Mutating an antibody Fv against a Bacillales beta-lactamase-related domain-containing protein

The target, possibly a single domain of this protein, has the sequence: MATCSTWMYKGISPSVFRALQQVGRRQGFAIPNTASGKFTISVVSMNVGFQYAWDTNAQTLLLQCDNKPMLLGCGTIKSFADKIIAESGGKPG

The starting antibody Fv is: VH: QVQLVQSGAEVKKPGASVKVSCKASGYLPLLYAYNWMRQAPGQGLEWMGWIIRHFQLPKYADKFQGRVTFTLDTSISTAYMELSRLRSDDTAVYYCARLPDQAFPDDYWGQGTLVTVSS VL: DVVMTQSPLSLPVTLGQPASISCRSSQSLLNSSGNTYLHWYLQKPGQSPQLLIYKASNRYSGVPDRFSGSGSGTDFTLKISRVEAEDVGVYYCMQNVTTPFTFGQGTKLEIK

Here is the predicted structure of the unmutated complex.
Amino acid sequence: MATCSTWMYKGISPSVFRALQQVGRRQGFAIPNTASGKFTISVVSMNVGFQYAWDTNAQTLLLQCDNKPMLLGCGTIKSFADKIIAESGGKPG
Amino acid sequence: QVQLVQSGAEVKKPGASVKVSCKASGYLPLLYAYNWMRQAPGQGLEWMGWIIRHFQLPKYADKFQGRVTFTLDTSISTAYMELSRLRSDDTAVYYCARLPDQAFPDDYWGQGTLVTVSS
Amino acid sequence: DVVMTQSPLSLPVTLGQPASISCRSSQSLLNSSGNTYLHWYLQKPGQSPQLLIYKASNRYSGVPDRFSGSGSGTDFTLKISRVEAEDVGVYYCMQNVTTPFTFGQGTKLEIK
Repeated sequence: MATCSTWMYKGISPSVFRALQQVGRRQGFAIPNTASGKFTISVVSMNVGFQYAWDTNAQTLLLQCDNKPMLLGCGTIKSFADKIIAESGGKPG
Repeated sequence: QVQLVQSGAEVKKPGASVKVSCKASGYLPLLYAYNWMRQAPGQGLEWMGWIIRHFQLPKYADKFQGRVTFTLDTSISTAYMELSRLRSDDTAVYYCARLPDQAFPDDYWGQGTLVTVSS
Repeated sequence: DVVMTQSPLSLPVTLGQPASISCRSSQSLLNSSGNTYLHWYLQKPGQSPQLLIYKASNRYSGVPDRFSGSGSGTDFTLKISRVEAEDVGVYYCMQNVTTPFTFGQGTKLEIK
């Protein structure tokens, strides 16, 4: 069962995906170097889990938060995701 | 690396409020949390709460709920702690700090701000 | 709230001798990712606290190797293999696995 809705991001070229990985490392998390996978971010002592799927041909990234604490709402987490994508050169869907 | 510089010492009367600032230099991750602690003279350390930068989301220790407010001015990389209805037992050195977490082992403390509440 | 209990609270030590400080938590400090969120601080006279050991056993950058941390679950130890004059101050254990974050009462280390 998913915790939040799936979000779609556009303009995720190979260079944008690499930038996304670099921005993630600066924020303290590692996105796998694969077209799909999972990763976790830490907020203080709380963990937020994500699944993703990157379609390199369509240049789209599907992102879903599948684990979160009750303190953090889906809209709050989406605001962070949107910010990270924008900093990497992507666009929200 | 990151430095946290706090506002200067304050002397207050009971019933007043105090607002301590904490200015950060250097890069701050989006999910950076400013932690606030205090230490009464000759006593141990007490955590007051945190505020998460990007979310501007505070968490307060129950003891301070209703008397303390954390705010941010992200344009100048500054966090604020305001404590109201001061009592003599609020006399303490107040610290802002980054504490180690899962993502970052980094630990930085401000120099402390002495708040004296005298009757 | 997680209660952090240190012993001893006062620790006079002869220069060059080892020292050991115990910290016991009222609950496990292991988080769901398998990390232990127990940290050790030294507050030298007139200074802000400074981190010595994070996540039970990891020495913070710049901390001399005479400092070591061990333990798991609820029982933790900070050791100083050879005490030096600069080690004088109050040592605190702290947990940040769950809010409110809590500190031990402190252990005052003095040279006798």

The site includes helical target residues (Gln27, Thr76, Ser79, Phe80, Lys83, Ile84 and Glu87), a stretch of strand and loop from Ile41 to Asn47, and the loop residues Gly28, Leu71 and Leu72. Binder residues carry H: for the heavy chain or L: for the light chain, while target residues have no prefix. Numbering is sequential along each chain, not by an antibody scheme.

Every structure here, and every gain, loss or tie in binding, is computed rather than measured. Each candidate is made from and compared with the parent, the best design so far.

1. With H: leucine 31 to tryptophan and H: glutamine 102 to histidine, the binder is predicted to bind far less tightly. In the parent, H:Leu31 rests against Val43 and Phe80, and H:Gln102 hydrogen bonds to Ser42. The candidate cannot be placed reliably on the target, so its contacts are unknown. Tryptophan may be too bulky here, but either mutation could be responsible, and neither is kept.

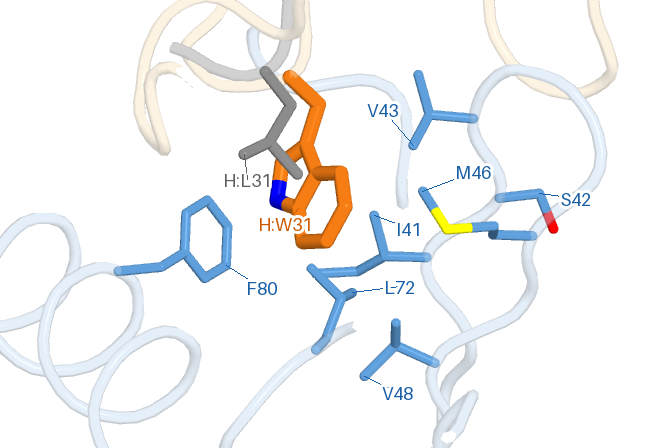
H: leucine 31 to tryptophan, with the old side chain gray, the new one orange, and target residues including Val43 and Phe80 blue. Dashes in these pictures mark polar contacts in a single prediction; the text follows the consensus of the predictions, so the two can differ.

2. Once H: leucine 30 to histidine is in place, the binder is expected to bind about as before. Histidine keeps the backbone hydrogen bond to Gln27 and the packing against Gln27, Phe80 and Lys83. It gains a hydrogen bond to Glu87 but gives up Ile84, so a polar gain plausibly offsets a hydrophobic loss. The parent stays.

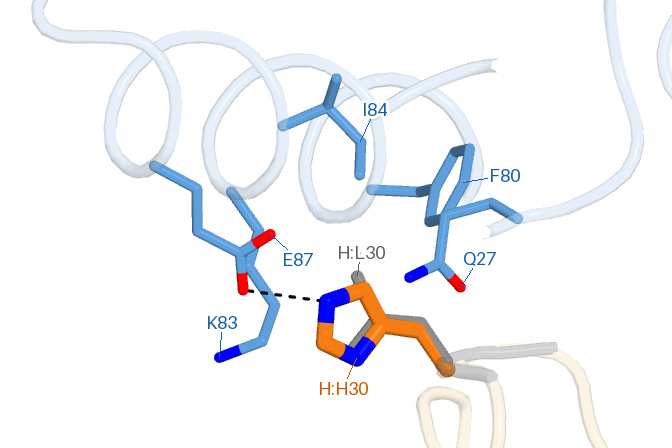
H: leucine 30 to histidine, beside Gln27, Phe80, Lys83, Ile84 and Glu87.

3. The bottom line on H: leucine 30 to asparagine is poorer predicted binding. Asparagine still meets Phe80 and Lys83 but loses Ile84 and Gln27, including the backbone hydrogen bond. A small amide probably covers too little of this helical surface, and leucine remains.

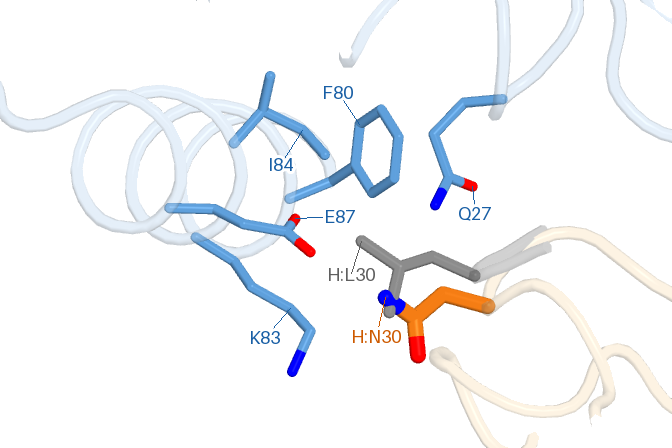
H: leucine 30 to asparagine, beside Gln27, Phe80, Lys83, Ile84 and Glu87.

4. With H: tryptophan 50 to isoleucine and H: alanine 103 to leucine, the modelled binder holds the target less tightly. The broad ring of H:Trp50 spans Val44, Met46 and Leu71, whereas isoleucine reaches only Val44. H:Leu57 also loses Leu71, and H:Asp101 loses Val44. H:Leu103 adds Ile41 and Val43 to alanine's contact with Gly28. The lost packing may outweigh that gain, though the two mutations cannot be separated. Both are dropped.

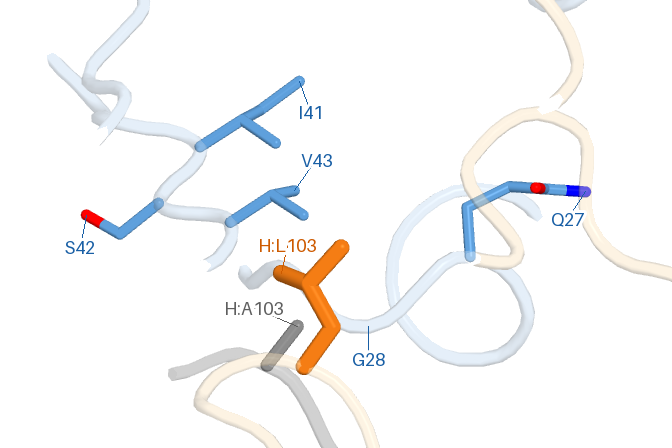
H: alanine 103 to leucine, near Gly28, Ile41 and Val43.

5. Once H: histidine 54 to leucine is made, the binder is predicted to bind far more loosely. H:His54 hydrogen bonds to Ser79 and lies against Phe80 and Lys83. Leucine has neither a flat ring nor polar side-chain atoms, and without a trustworthy model of the complex it is unclear which loss matters. The parent stands.

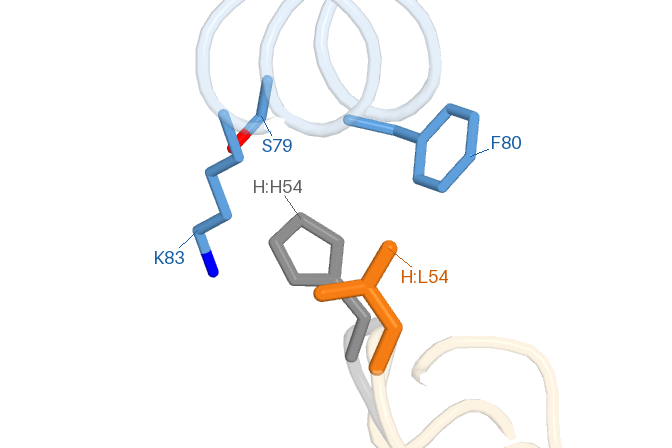
H: histidine 54 to leucine, with Ser79, Phe80 and Lys83.

6. The bottom line on L: serine 33 to asparagine is essentially unaffected predicted binding. Serine only grazes Asn47, and asparagine makes no lasting contact, as suits a position on the rim. Elsewhere, H:Gln102 gains a hydrogen bond to the Ser45 backbone and H:Pro29 loses its packing against Gln27. The mutation is not carried forward.

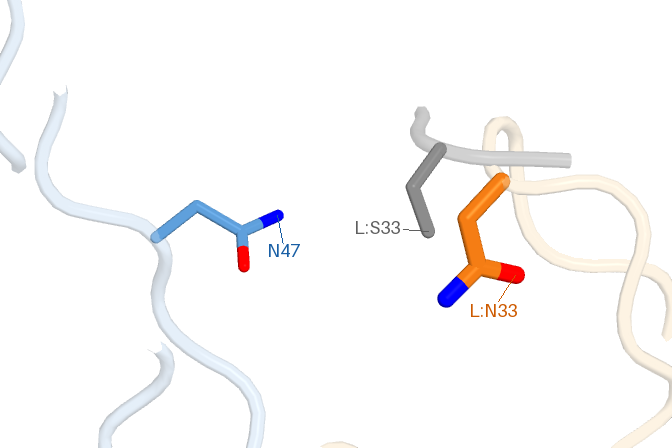
L: serine 33 to asparagine, near Asn47.

7. With H: histidine 54 to glutamine and H: phenylalanine 104 to serine, the binder is expected to bind far less tightly. H:Gln54 stays against Phe80 and Lys83 but hydrogen bonds to Lys83 instead of Ser79. H:Phe104 covers Gln27 and Gly28, while the small serine holds no stable contact. Removing either ring could be costly, and the parent keeps both.

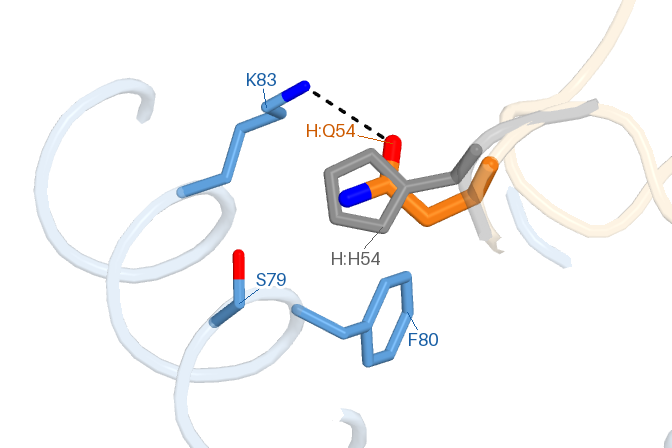
H: histidine 54 to glutamine, with Ser79, Phe80 and Lys83.

8. Once H: histidine 54 to asparagine and H: glutamine 102 to threonine are introduced, computed binding is far looser. H:Asn54 trades the Ser79 hydrogen bond for one to Lys83 and packs only against Phe80. The shorter H:Thr102 touches Ser42 without glutamine's hydrogen bond. H:Leu30 loses Ile84, and H:Asp101 and L:Phe101 lose Val44, suggesting a widespread loosening. The pair is discarded.

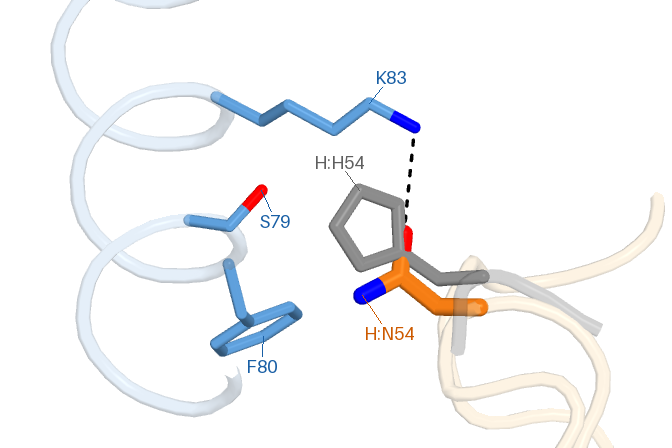
H: histidine 54 to asparagine, with Ser79, Phe80 and Lys83.

9. The bottom line on L: valine 97 to threonine is little change in predicted binding. The two side chains are similar in shape, and each merely brushes Ser45, so the new hydroxyl seems to add nothing. H:Ala103 loses its packing against Gly28 at no evident cost. The parent is unchanged.

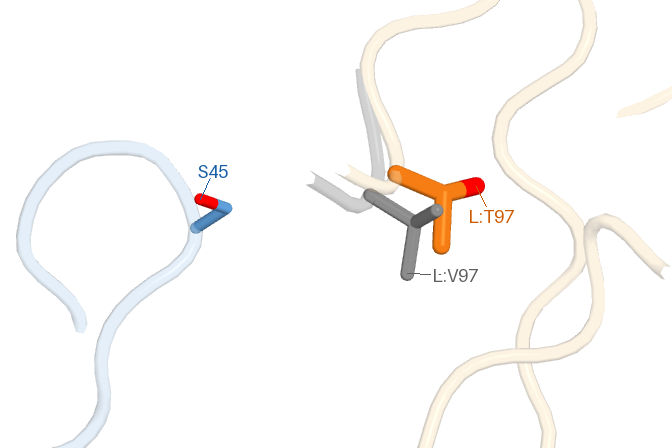
L: valine 97 to threonine, near Ser45.

10. With H: proline 29 to histidine and H: glutamine 56 to arginine, the binder is predicted to bind more tightly. The contacts do not explain why. H:Pro29 sits against Gln27, whereas histidine only skims Arg26 and Gln27, and neither H:Gln56 nor H:Arg56 engages the target consistently. Both mutations pass into the new parent, with neither singled out by this comparison.

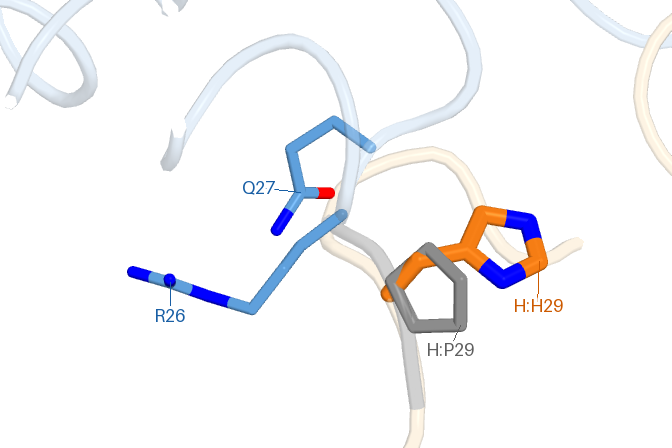
H: proline 29 to histidine, beside Arg26 and Gln27.

11. Once H: aspartate 101 to proline and H: alanine 103 to proline are in place, the modelled binder binds more loosely. The prolines firm up glancing contacts with Val44 and Gly28, respectively, and L:Tyr37 and L:Asn96 pick up Ser45. However, H:Leu30 loses Ile84 and H:His54 loses its hydrogen bonds to Ser79. Stiffening the third heavy-chain binding loop may shift the binder's fit against those helical residues. Neither proline is kept.

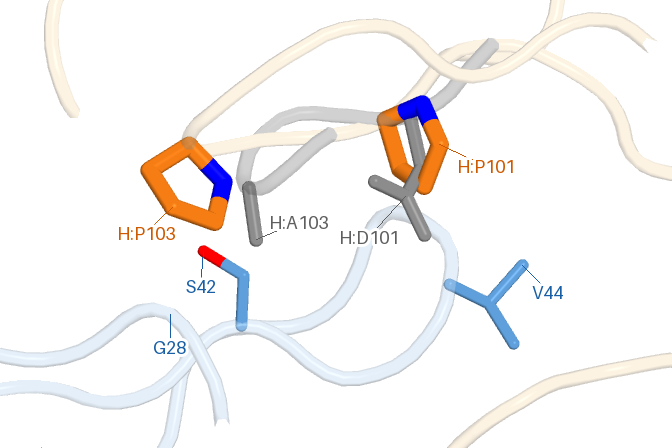
H: aspartate 101 to proline and H: alanine 103 to proline, with Gly28, Ser42 and Val44.

12. The bottom line on H: leucine 30 to tyrosine is improved predicted binding. Tyrosine preserves leucine's backbone hydrogen bond to Gln27 and its packing against Gln27, Phe80, Lys83 and Ile84, then adds packing and a hydrogen bond with Glu87. Histidine reaches Glu87 at the expense of Ile84, so tyrosine's advantage probably lies in holding both. This candidate becomes the parent.

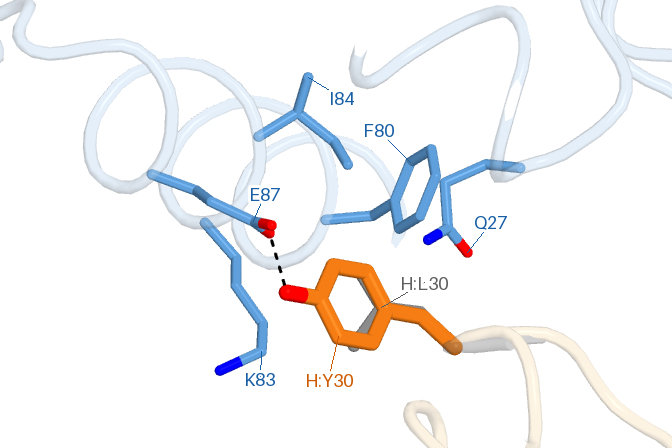
H: leucine 30 to tyrosine, beside Gln27, Phe80, Lys83, Ile84 and Glu87.

13. With H: tyrosine 32 to aspartate, the binder is expected to bind far less tightly. H:Tyr32 has no persistent target contact, and the candidate yields no dependable bound structure, so contacts offer no explanation. The ring may support the binding loops, or a negative charge may be poorly tolerated here. Tyrosine stays.

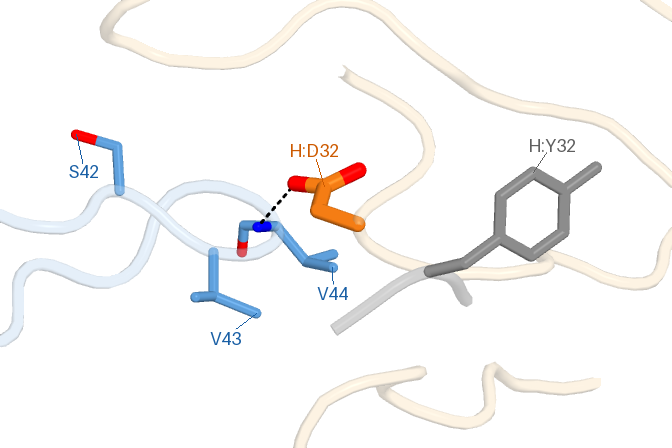
H: tyrosine 32 to aspartate, with Ser42, Val43 and Val44.

14. Once H: histidine 29 to proline restores the starting residue, predicted binding is looser. In the current parent, histidine lies against Gln27. Proline only grazes Arg26 and Gln27, and a hydrogen bond from L:Ser32 to Asn47 disappears. Because H:Arg56 is present in both designs, this comparison supports a contribution from H:His29 itself, which is retained. Its contact with Gln27 varies between models, so the mechanism remains uncertain.

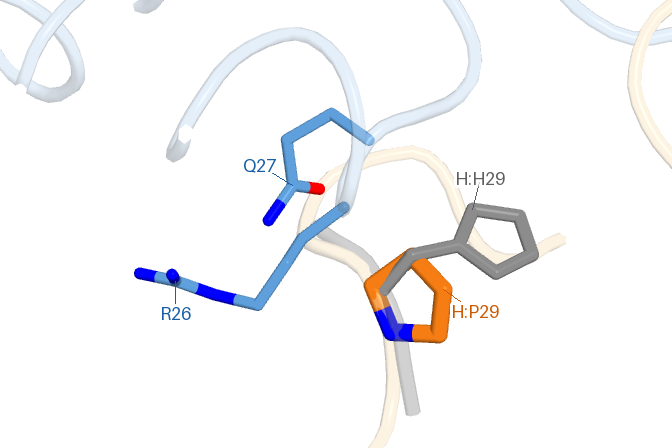
H: histidine 29 to proline, beside Arg26 and Gln27.

15. The bottom line on H: tyrosine 30 to phenylalanine is poorer computed binding. Phenylalanine touches the same target residues but, lacking the hydroxyl, cannot donate a hydrogen bond to the Glu87 carboxylate. Contacts from H:Ala103 to Gly28 and L:Ser32 to Asn47 also lapse. The hydroxyl therefore appears to matter, and the parent keeps tyrosine.

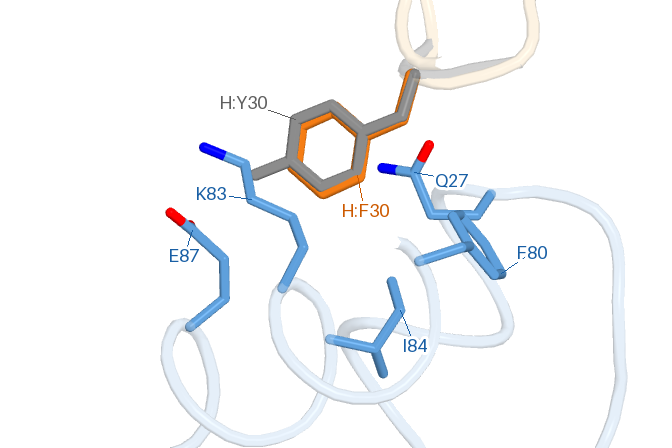
H: tyrosine 30 to phenylalanine, beside Gln27, Phe80, Lys83, Ile84 and Glu87.

16. With H: phenylalanine 55 to isoleucine and H: aspartate 101 to isoleucine, the binder is predicted to bind far less tightly. H:Phe55 nestles among Val43, Leu72, Thr76 and Phe80, of which isoleucine retains only Thr76. H:Ile101 meets Val44 as aspartate does, while H:His54 loses its Ser79 hydrogen bond and H:Gln102 leaves Ser42. An underfilled hydrophobic patch is a plausible cause, although neither mutation is tested alone. Both are dropped.

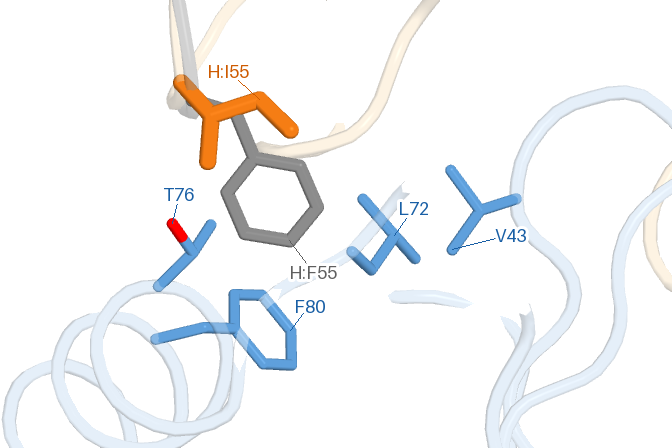
H: phenylalanine 55 to isoleucine, among Val43, Leu72, Thr76 and Phe80.

17. Once H: histidine 54 to phenylalanine is made, the binder is expected to bind more tightly. Phenylalanine gives up the hydrogen bond to Ser79 and instead packs against it, along with Phe80 and Lys83. That bond is evidently dispensable, yet leucine's poor showing suggests that hydrophobicity alone is insufficient. A preference for a flat aromatic ring fits both results, as well as the paired glutamine and asparagine candidates. The mutation is kept.

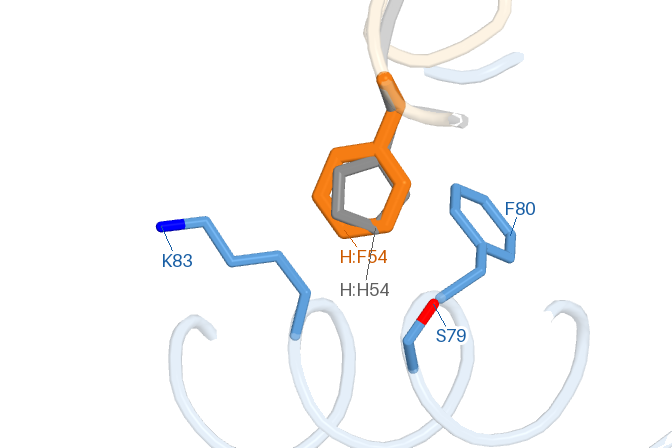
H: histidine 54 to phenylalanine, with Ser79, Phe80 and Lys83.

The best design overall is candidate 17: VH: QVQLVQSGAEVKKPGASVKVSCKASGYLHYLYAYNWMRQAPGQGLEWMGWIIRFFRLPKYADKFQGRVTFTLDTSISTAYMELSRLRSDDTAVYYCARLPDQAFPDDYWGQGTLVTVSS VL: DVVMTQSPLSLPVTLGQPASISCRSSQSLLNSSGNTYLHWYLQKPGQSPQLLIYKASNRYSGVPDRFSGSGSGTDFTLKISRVEAEDVGVYYCMQNVTTPFTFGQGTKLEIK

It carries four heavy-chain mutations: proline 29 to histidine, leucine 30 to tyrosine, histidine 54 to phenylalanine and glutamine 56 to arginine. Its predicted binding is far better than that of the starting design, and its interface is modelled with confidence.

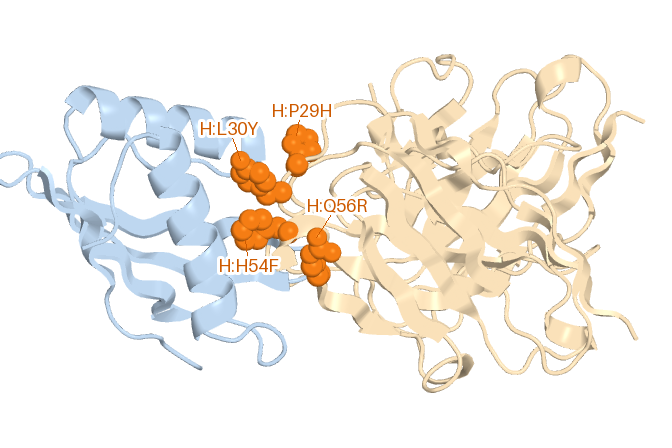
The final complex, with the target pale blue, the binder pale orange, and side chains that differ from the start as orange spheres.

Against this target, the predictions favor aromatic side chains around Phe80. H:Tyr30 spans Gln27 and Ile84 while offering a hydroxyl to Glu87, H:Phe54 covers Ser79, Phe80 and Lys83, and H:Phe55 extends the packing to Leu72 and Thr76, with H:Leu31 also against Phe80. A second hydrophobic group, H:Trp50, H:Ile52, H:Leu57 and L:Phe101, covers Val43, Val44, Met46 and Leu71. H:Tyr27 and H:Phe104 hold Gln27, and H:Gln102 meets Ser42. Histidine is preferred over proline at H:29, while the benefit of H:Arg56 is unresolved.

The predictions disfavor a small amide or the loss of the hydroxyl at H:30, non-aromatic residues at H:54, and aspartate in place of H:Tyr32, even though that tyrosine has no regular target contact. Paired mutations argue more tentatively against removing the rings at H:50, H:55 or H:104, enlarging H:31, replacing H:Gln102, or putting prolines at both H:101 and H:103. Conservative changes on the light-chain rim, at L:33 and L:97, are predicted to make little difference.